Scientist: A phenylalanine on a helix stands out among the charged residues of this site on very short patch repair endonuclease, a bacterial DNA repair enzyme. The binder is a nanobody, and both chains are numbered sequentially, with no antibody scheme.

The target is: MTDVVSSEKRSQMMSGIRSKNTGPEMIVRRELHARGFRYRLHAKELPGKPDLVFPRYRCVVMVHGCFWHGHDCHLFKLPGTRVDFWLAKINRNRQRDIEVREALQAQSWRVLEVWECDLRASKKFGYIPLVDRIENWICAEGT

The starting nanobody is: QVQLQESGGGLVQPGGSLRLSCAASGTIIRTHDIGWYRQAPGKERELVASITPSLLELYAESVEGRFTISRDNVKNTLYLQMNSLKPEDTAMYYCRDEDTESWGQGTQVTVSS

Modelled complex:
């Protein structure tokens, strides 16, 4: 078997994290809101259209699928075929991630990346450990 | 073949400390969810703590604030620092790689006066 996971299935796996009205991202957002944080979603006026924008704290949170963004974790495995094709796609996304982070930082935004593997690990704890990490990071920079 | 070898268990008085180690081979723990489970006599094996590739730490309520998980990616070794130990922490402690579903053979921790 040279391609264990089809590109269609892999794309579906990555897109599931970005579902808007349900799922893991919404649970994390609702808990942050319950803790008193106010945020904007998918701000189109900012580089990279960050998933969560916290204007009061001048920070953003980017939610990344581990395969599509090439995270150094078990969820990132290149298919056994078309390796050059997939590497090119992943490396372009990594380069774009760098450019987006630099553009946001040039506008004085702090950037936190939240990975698919952290979402999955937090699920059985109601996502509380991940929400705690996000809160601690937001507040650690002197609100 | 994935091998997980725990060490650092022993007998300790209540309030004492121990540091457990889990040396891994045949797998790279840096990119995996890896953690510690424990099993007391007559009870089911339970998750104690785990750590993700991005260093998100996960703890059972019963140990939060007393135990600290960490890993050394160079040595490919997972650690559990256990402070303020209680008799209820007495159990066989196992290292587990969640992604390969591999278990170590365990190290005994006994908290008794």
């Amino acid at each position: 078997m040279t391609d264990v996971v089809s590109s269609e299935k892999r794309s579906q796996m990555m897109s599931g994290i970005r579902s808007k009205n349900t799922g893991p991202e919404m649970i994390v957002r609702r808990e942050l809101h319950a803790r008193g944080f106010r945020y904007r979603l998918h701000a189109k006026e900012l580089p990279g259209k960050p998933d969560l924008v916290f204007p009061r704290y001048r920070c953003v949170v980017m939610v990344h699928g581990c395969f599509w963004h090439g995270h150094d974790c078990h969820l990132f495995k290149l298919p056994g075929t078309r390796v050059d094709f997939w590497l090119a796609k992943i490396n372009r996304n990594r380069q774009r991630d760098i450019e987006v982070r630099e553009a946001l930082q040039a506008q004085s935004w702090r950037v936190l990346e939240v990975w698919e593997c952290d979402l999955r690990a937090s699920k059985k704890f109601g996502y509380i450990p991940l929400v705690d990490r996000i809160e601690n990071w937001i507040c650690a920079e002197g609100t | 073949q994935v091998q997980l070898q725990e060490s650092g268990g022993g007998l300790v008085q209540p309030g004492g400390s121990l540091r457990l180690s889990c040396a891994a081979s045949g797998t790279i723990i840096r990119t995996h969810d890896i953690g510690w489970y424990r099993q007391a006599p007559g009870k089911e094996r339970e998750l104690v703590a785990s750590i993700t590739p991005s260093l998100l730490e996960l703890y059972a309520e019963s140990v939060e604030g007393r135990f600290t998980i960490s890993r050394d990616n160079v040595k490919n070794t997972l650690y559990l620092q256990m402070n303020s130990l209680k008799p209820e922490d007495t159990a066989m402690y196992y290292c587990r790689d969640e992604d390969t579903e591999s278990w170590g053979q365990g190290t005994q921790v006994t908290v008794s006066s």

Colleague: The structures and binding effects we discuss may be plausible, but all are computed and none is measured.

Scientist: What happens when the binder's Asp33 goes to Glu in CDR1, together with Asp99 to Asn in CDR3?

Colleague: The variant scores far above the starting design and becomes the current lead. Asp33 only grazes the target's His74 and Ala121, whereas Glu33 rests against Ala121 and forms a salt bridge with target Lys124. Asn99 keeps the hydrogen bond and packing that Asp99 has with His74. Glutamate's extra carbon probably brings the charge within reach of the lysine, but the mutations arrive together, so neither can take sole credit.

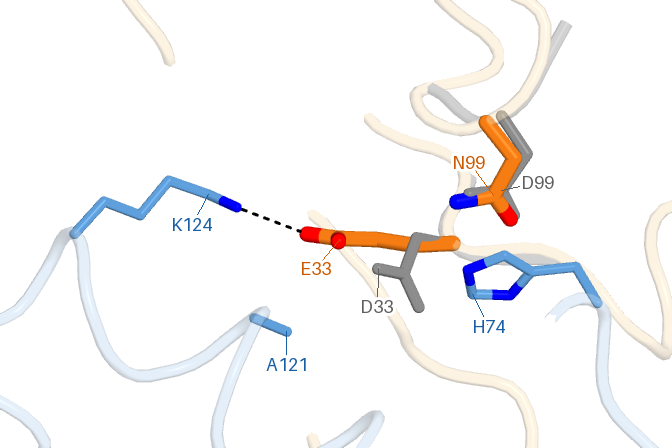
Asp33 to Glu and Asp99 to Asn, with old side chains in gray, new ones in orange, and target His74, Ala121 and Lys124 in blue. Throughout, dashed lines are the polar contacts of just the one model drawn; a bond that most other predictions lack is treated as absent in the text.

Scientist: How about Ser50 to Asp, in CDR2?

Colleague: The modelled interaction is about as strong as before, so Ser50 stays. The serine hardly reaches target Lys124, while the aspartate forms a salt bridge with it, and binder Pro53 picks up contact with target Cys117. Since Glu33 already pairs with that lysine, a second acid may add too little to repay the cost of shedding its water.

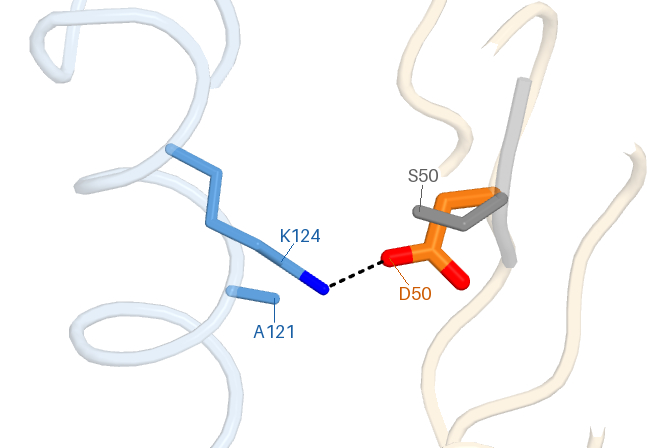
Ser50 to Asp, with target Ala121 and Lys124.

Scientist: And Tyr59 to Arg, further along CDR2?

Colleague: It scores level with the current lead and is not kept. Both side chains merely brush target Phe125, so trading a ring for a positive charge seems to alter little at the interface.

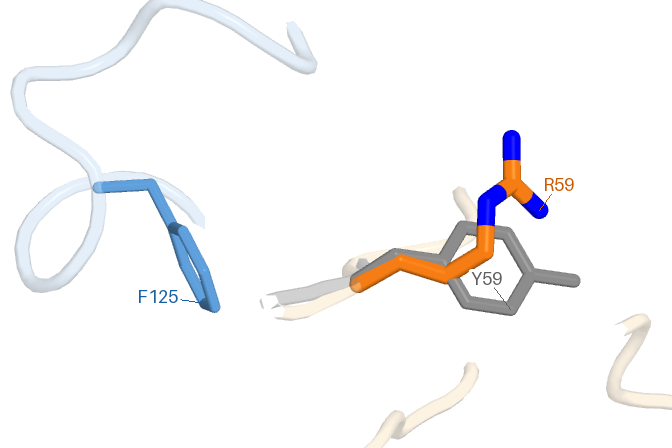
Tyr59 to Arg, with target Phe125.

Scientist: What does Leu58 to Met do, next door?

Colleague: That mutation is expected to enhance affinity, and it joins the current lead. Leucine lies against the target's Ala121, Phe125 and Pro129, a largely nonpolar helical surface. Methionine keeps those contacts and also reaches Ser122. Its longer, unbranched chain can probably follow the surface more closely.

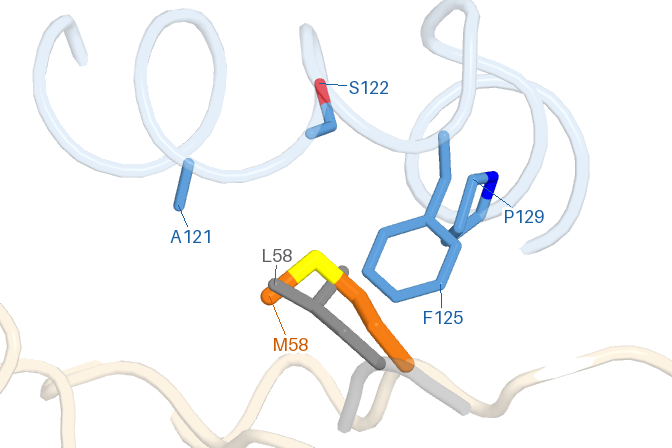
Leu58 to Met, with target Ala121, Ser122, Phe125 and Pro129.

Scientist: Staying in CDR2, what about Ser54 to Asp?

Colleague: It scores far below the current lead and is dropped. Ser54 hydrogen-bonds to the target's Asp118 and Arg133, with a backbone hydrogen bond to Arg133 as well. The variant cannot be placed reliably on the target, so its contacts are unknown. An acid might suit the arginine, but it would presumably repel Asp118, and it lacks the hydroxyl that can donate a hydrogen bond there.

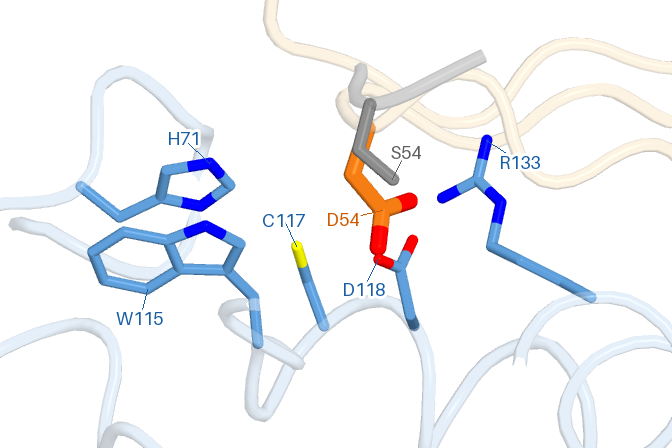
Ser54 to Asp, laid onto the earlier design's pose, with target Trp115, Asp118 and Arg133.

Scientist: Suppose Thr31 goes to Asn in CDR1, and Ser50 to Pro in CDR2?

Colleague: The modelled interaction gets weaker, and neither mutation is carried forward. Thr31 sits against Asp72 and Cys73 in a target loop, and its backbone hydrogen-bonds to the backbone of His74. Asn31 retains only the Asp72 contact. Pro50 settles against target Phe125, where serine only skims that ring and Lys124. The looser hold on the loop could explain the result, but proline might also strain CDR2, and the effects cannot be separated.

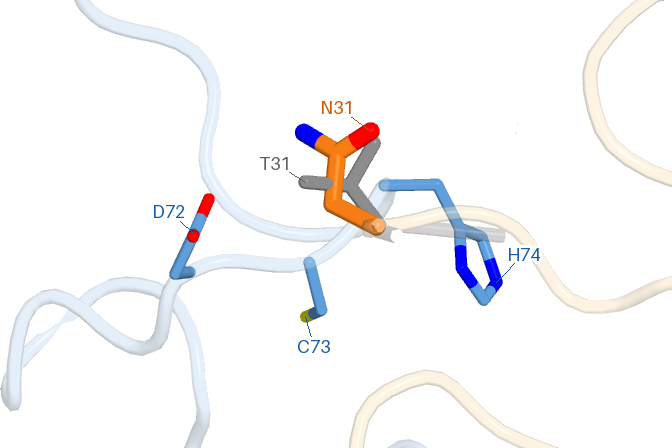
Thr31 to Asn, with target Asp72, Cys73 and His74.

Scientist: How does Ser54 to Thr fare?

Colleague: This variant scores above the current lead and replaces it. Threonine preserves serine's hydrogen bonds to target Asp118 and Arg133, including the backbone one, and adds packing against Asp118. The likely benefit is that the hydroxyl stays while an extra methyl group fills a little space.

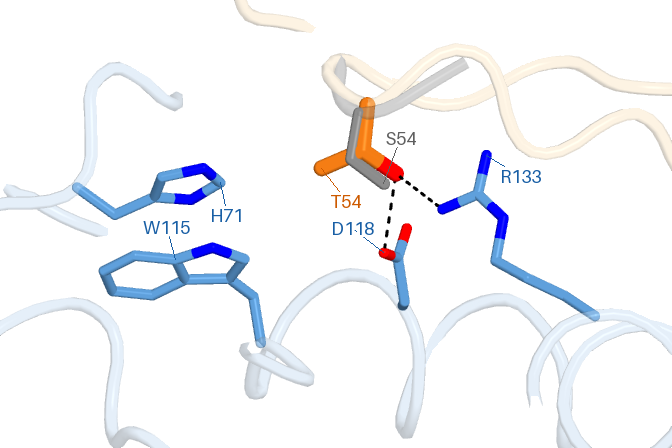
Ser54 to Thr, with target His71, Trp115, Asp118 and Arg133.

Scientist: What about Ile34 to Met, in CDR1?

Colleague: Predicted affinity is essentially unchanged, and Ile34 remains. Neither residue makes lasting contact with the target, which probably explains why the swap matters so little.

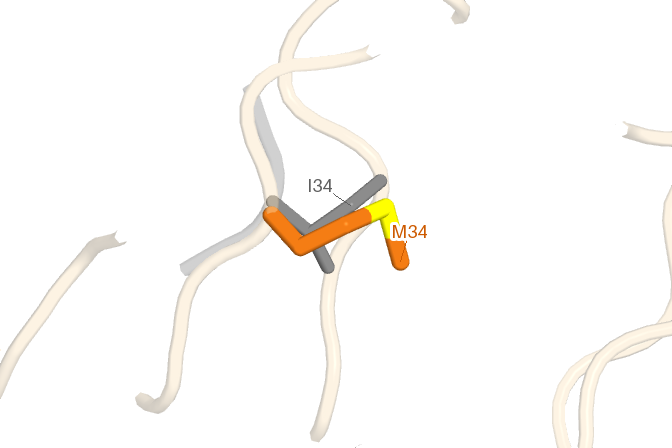
Ile34 to Met, with no target residue near enough to be drawn.

Scientist: And Leu56 to Ile, in CDR2?

Colleague: It is expected to reduce affinity sharply, so leucine stays. Leu56 nestles among the target's Asp118, Pro129, Leu130 and Arg133, and isoleucine loses Pro129 and Leu130. Its binder neighbours change too: Thr52 loses its hydrogen bond to Asp118, and Leu55 its backbone hydrogen bond to Arg133, although Thr54 gains contact with target Trp115. Isoleucine is the same size as leucine but branches closer to the backbone, which may both shorten its reach and shift the loop.

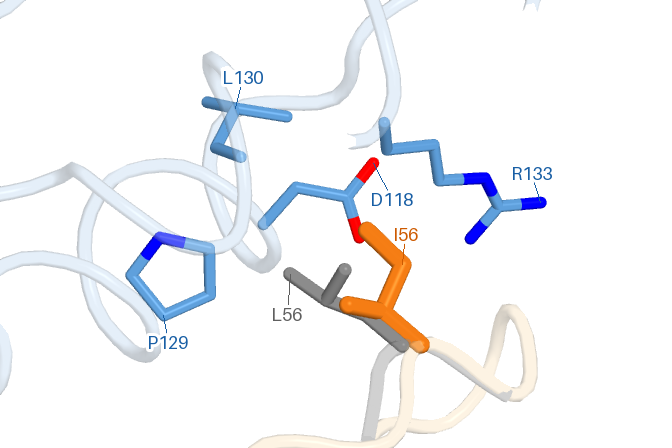
Leu56 to Ile, with target Asp118, Pro129, Leu130 and Arg133.

Scientist: What comes of combining Glu33 to Pro with Ser50 to Arg?

Colleague: The modelled interaction gets much weaker, and the current lead stands. In the lead, Glu33 touches target Ala121 and pairs with Lys124, while Ser50 lies at the fringe of Lys124 and Phe125. The variant has no dependable placement to compare with that. Proline removes the acid and constrains the backbone, and arginine brings a bulky positive group near the lysine, so either or both could be responsible.

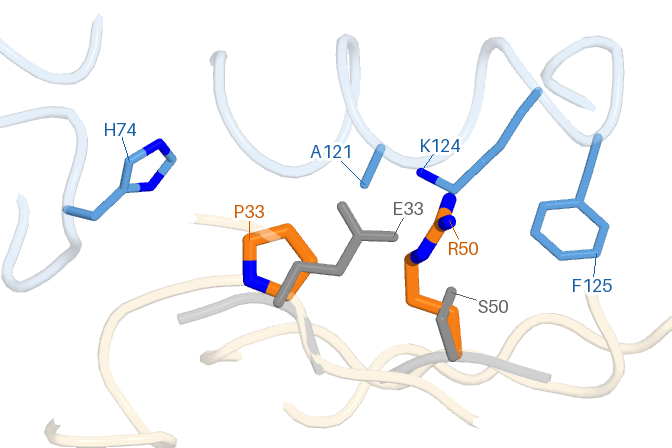
Glu33 to Pro and Ser50 to Arg, laid onto the earlier design's pose, with target His74, Ala121, Lys124 and Phe125.

Scientist: What is the effect of Arg30 to Tyr, in CDR1?

Colleague: The variant scores about the same as the current lead, which keeps its arginine. Arg30 forms a salt bridge with target Asp72, a residue that tyrosine scarcely meets. The contacts do not explain why that loss costs nothing, though salt bridges open to water often contribute little.

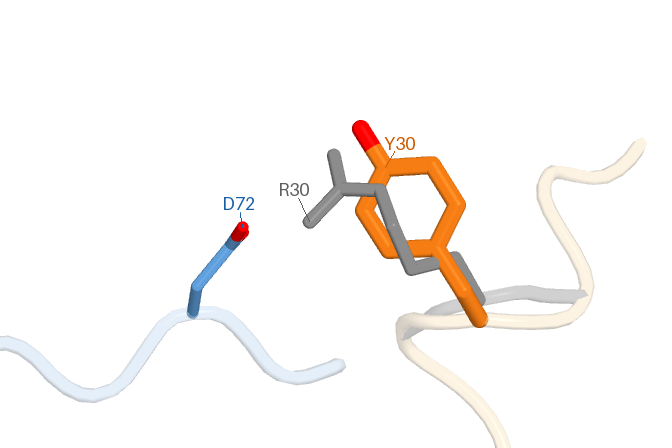
Arg30 to Tyr, with target Asp72.

Scientist: How about Leu55 to Ile in CDR2, with Asn99 to Glu in CDR3?

Colleague: Together they are expected to leave affinity about where it is, and neither is adopted. Ile55 keeps the hydrogen bond to target Arg133, which uses the backbone and so need not depend on the side chain. Glu99, like Asn99, hydrogen-bonds to target His74 and lies against it. Aspartate, asparagine and glutamate all make those contacts, suggesting that a polar group serves whether charged or not.

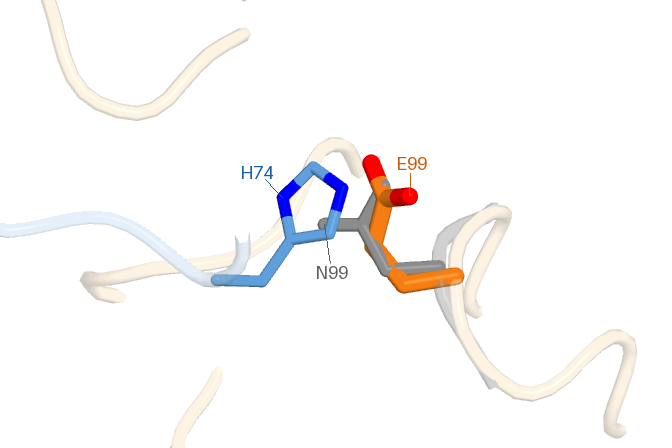
Asn99 to Glu, with target His74.

Scientist: And Thr31 to Ile?

Colleague: The modelled interaction holds steady, so Thr31 is retained. Isoleucine reproduces the packing against target Asp72 and Cys73 and the hydrogen bond to the His74 backbone. The threonine hydroxyl therefore looks dispensable. Both residues branch next to the backbone, unlike asparagine, and that shape may help, although the asparagine variant also carries Pro50.

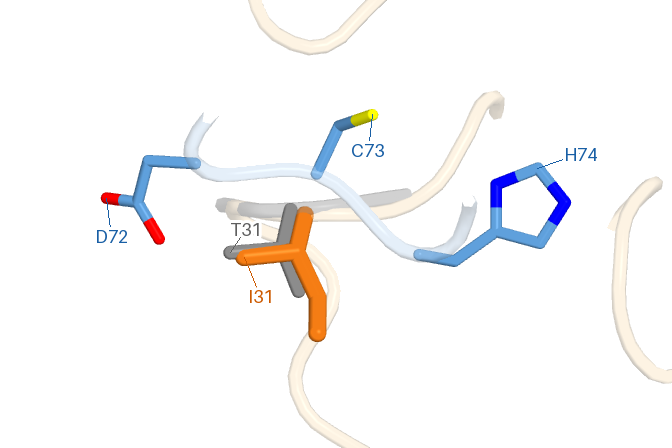
Thr31 to Ile, with target Asp72, Cys73 and His74.

Scientist: What happens with Glu33 to Lys?

Colleague: This mutation is expected to reduce affinity greatly and is set aside. Glutamate offers contact with target Ala121 and the salt bridge to Lys124, while the lysine variant yields no trustworthy arrangement of the complex. Reversing the charge probably turns attraction into repulsion. As a single mutation, it gives more direct evidence that position 33 matters.

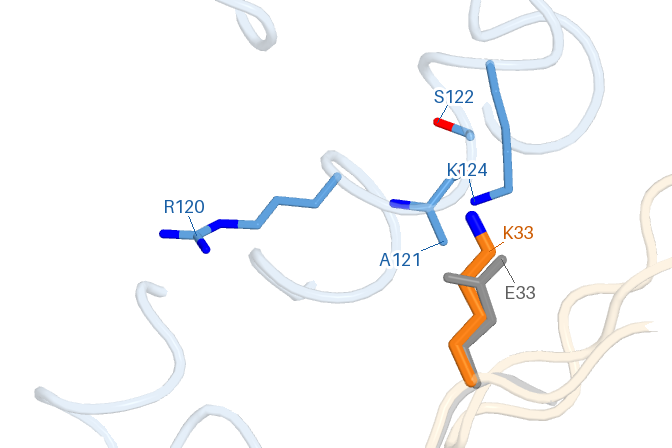
Glu33 to Lys, laid onto the earlier design's pose, with target Arg120, Ala121, Ser122 and Lys124.

Scientist: What about Thr54 to Arg?

Colleague: The variant scores far below the current lead, so threonine stays. Thr54 fits against target Asp118 and hydrogen-bonds to both it and Arg133. With arginine, the binder's position is too uncertain to read contacts from. I infer that the long side chain crowds the site and repels Arg133. Both charges fare badly here, as might be expected beside an acid and a base.

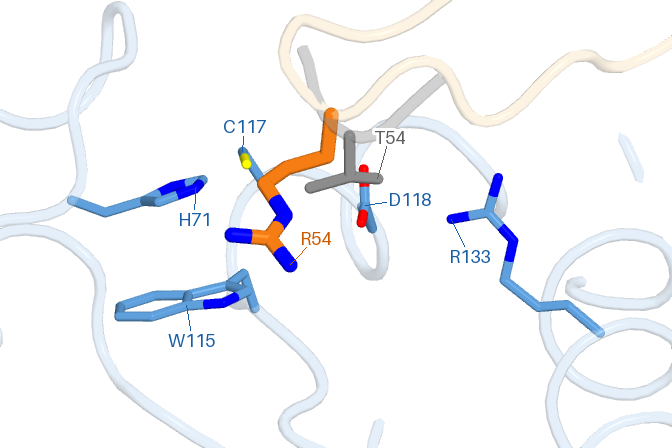
Thr54 to Arg, laid onto the earlier design's pose, with target Trp115, Asp118 and Arg133.

Scientist: And Pro53 to Gly, in CDR2?

Colleague: The modelled interaction gets weaker, and proline is kept. Pro53 leans on target Cys73, whereas glycine has no persistent contact. Binder Thr31 also loses its backbone hydrogen bond to target His74, and Met58 loses touch with target Ser122. Those wider losses suggest that the rigid ring helps hold the binding surface in shape.

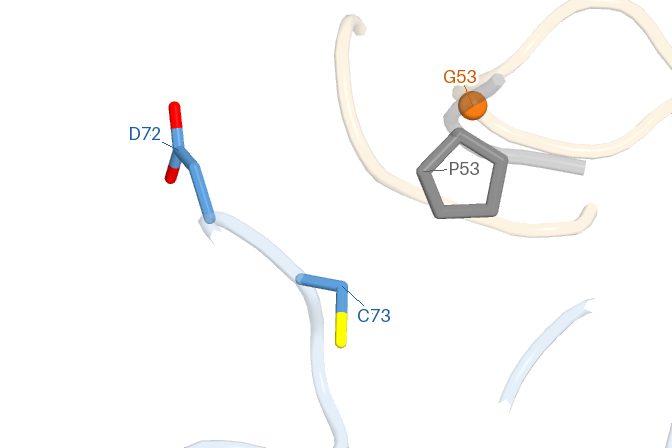
Pro53 to Gly, with target Asp72 and Cys73.

Scientist: Which design comes out best overall?

Colleague: The one carrying Asp33 to Glu, Ser54 to Thr, Leu58 to Met and Asp99 to Asn. It scores far above the start, and its interface is predicted with confidence.

Its sequence is: QVQLQESGGGLVQPGGSLRLSCAASGTIIRTHEIGWYRQAPGKERELVASITPTLLEMYAESVEGRFTISRDNVKNTLYLQMNSLKPEDTAMYYCRDENTESWGQGTQVTVSS

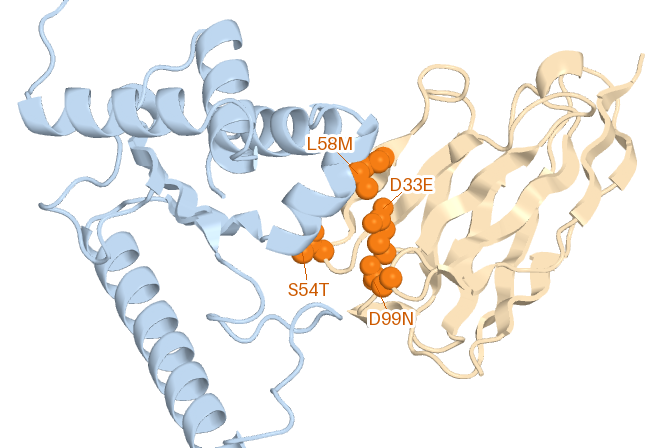
The whole final complex, with the target in pale blue, the binder in pale orange, and side chains that differ from the start as orange spheres.

Scientist: So what does this target want from a binder?

Colleague: The predictions favor a closely fitted CDR2. That means a rigid proline at 53, a small hydroxyl residue at 54, preferably threonine, to meet target Asp118 and Arg133, leucine at 56 to reach Pro129 and Leu130, and flexible, nonpolar methionine at 58 beside Phe125. Binder Thr52 and the Leu55 backbone add hydrogen bonds, and framework Leu47 rests against target Lys124 and Phe125.

In the other loops, they favor glutamate at 33 facing target Lys124, threonine or isoleucine at 31 against the target loop, and a polar partner for His74 at 99. Binder positions 30, 34, 55 and 59 tolerate the substitutions tried. The predictions argue against aspartate or arginine at 54, lysine at 33, isoleucine at 56 and glycine at 53, and against the paired mutations that put proline at 33 or 50. A second acid beside Lys124 brings no predicted gain, while modest extensions that preserve existing contacts, as at 54 and 58, are expected to enhance affinity.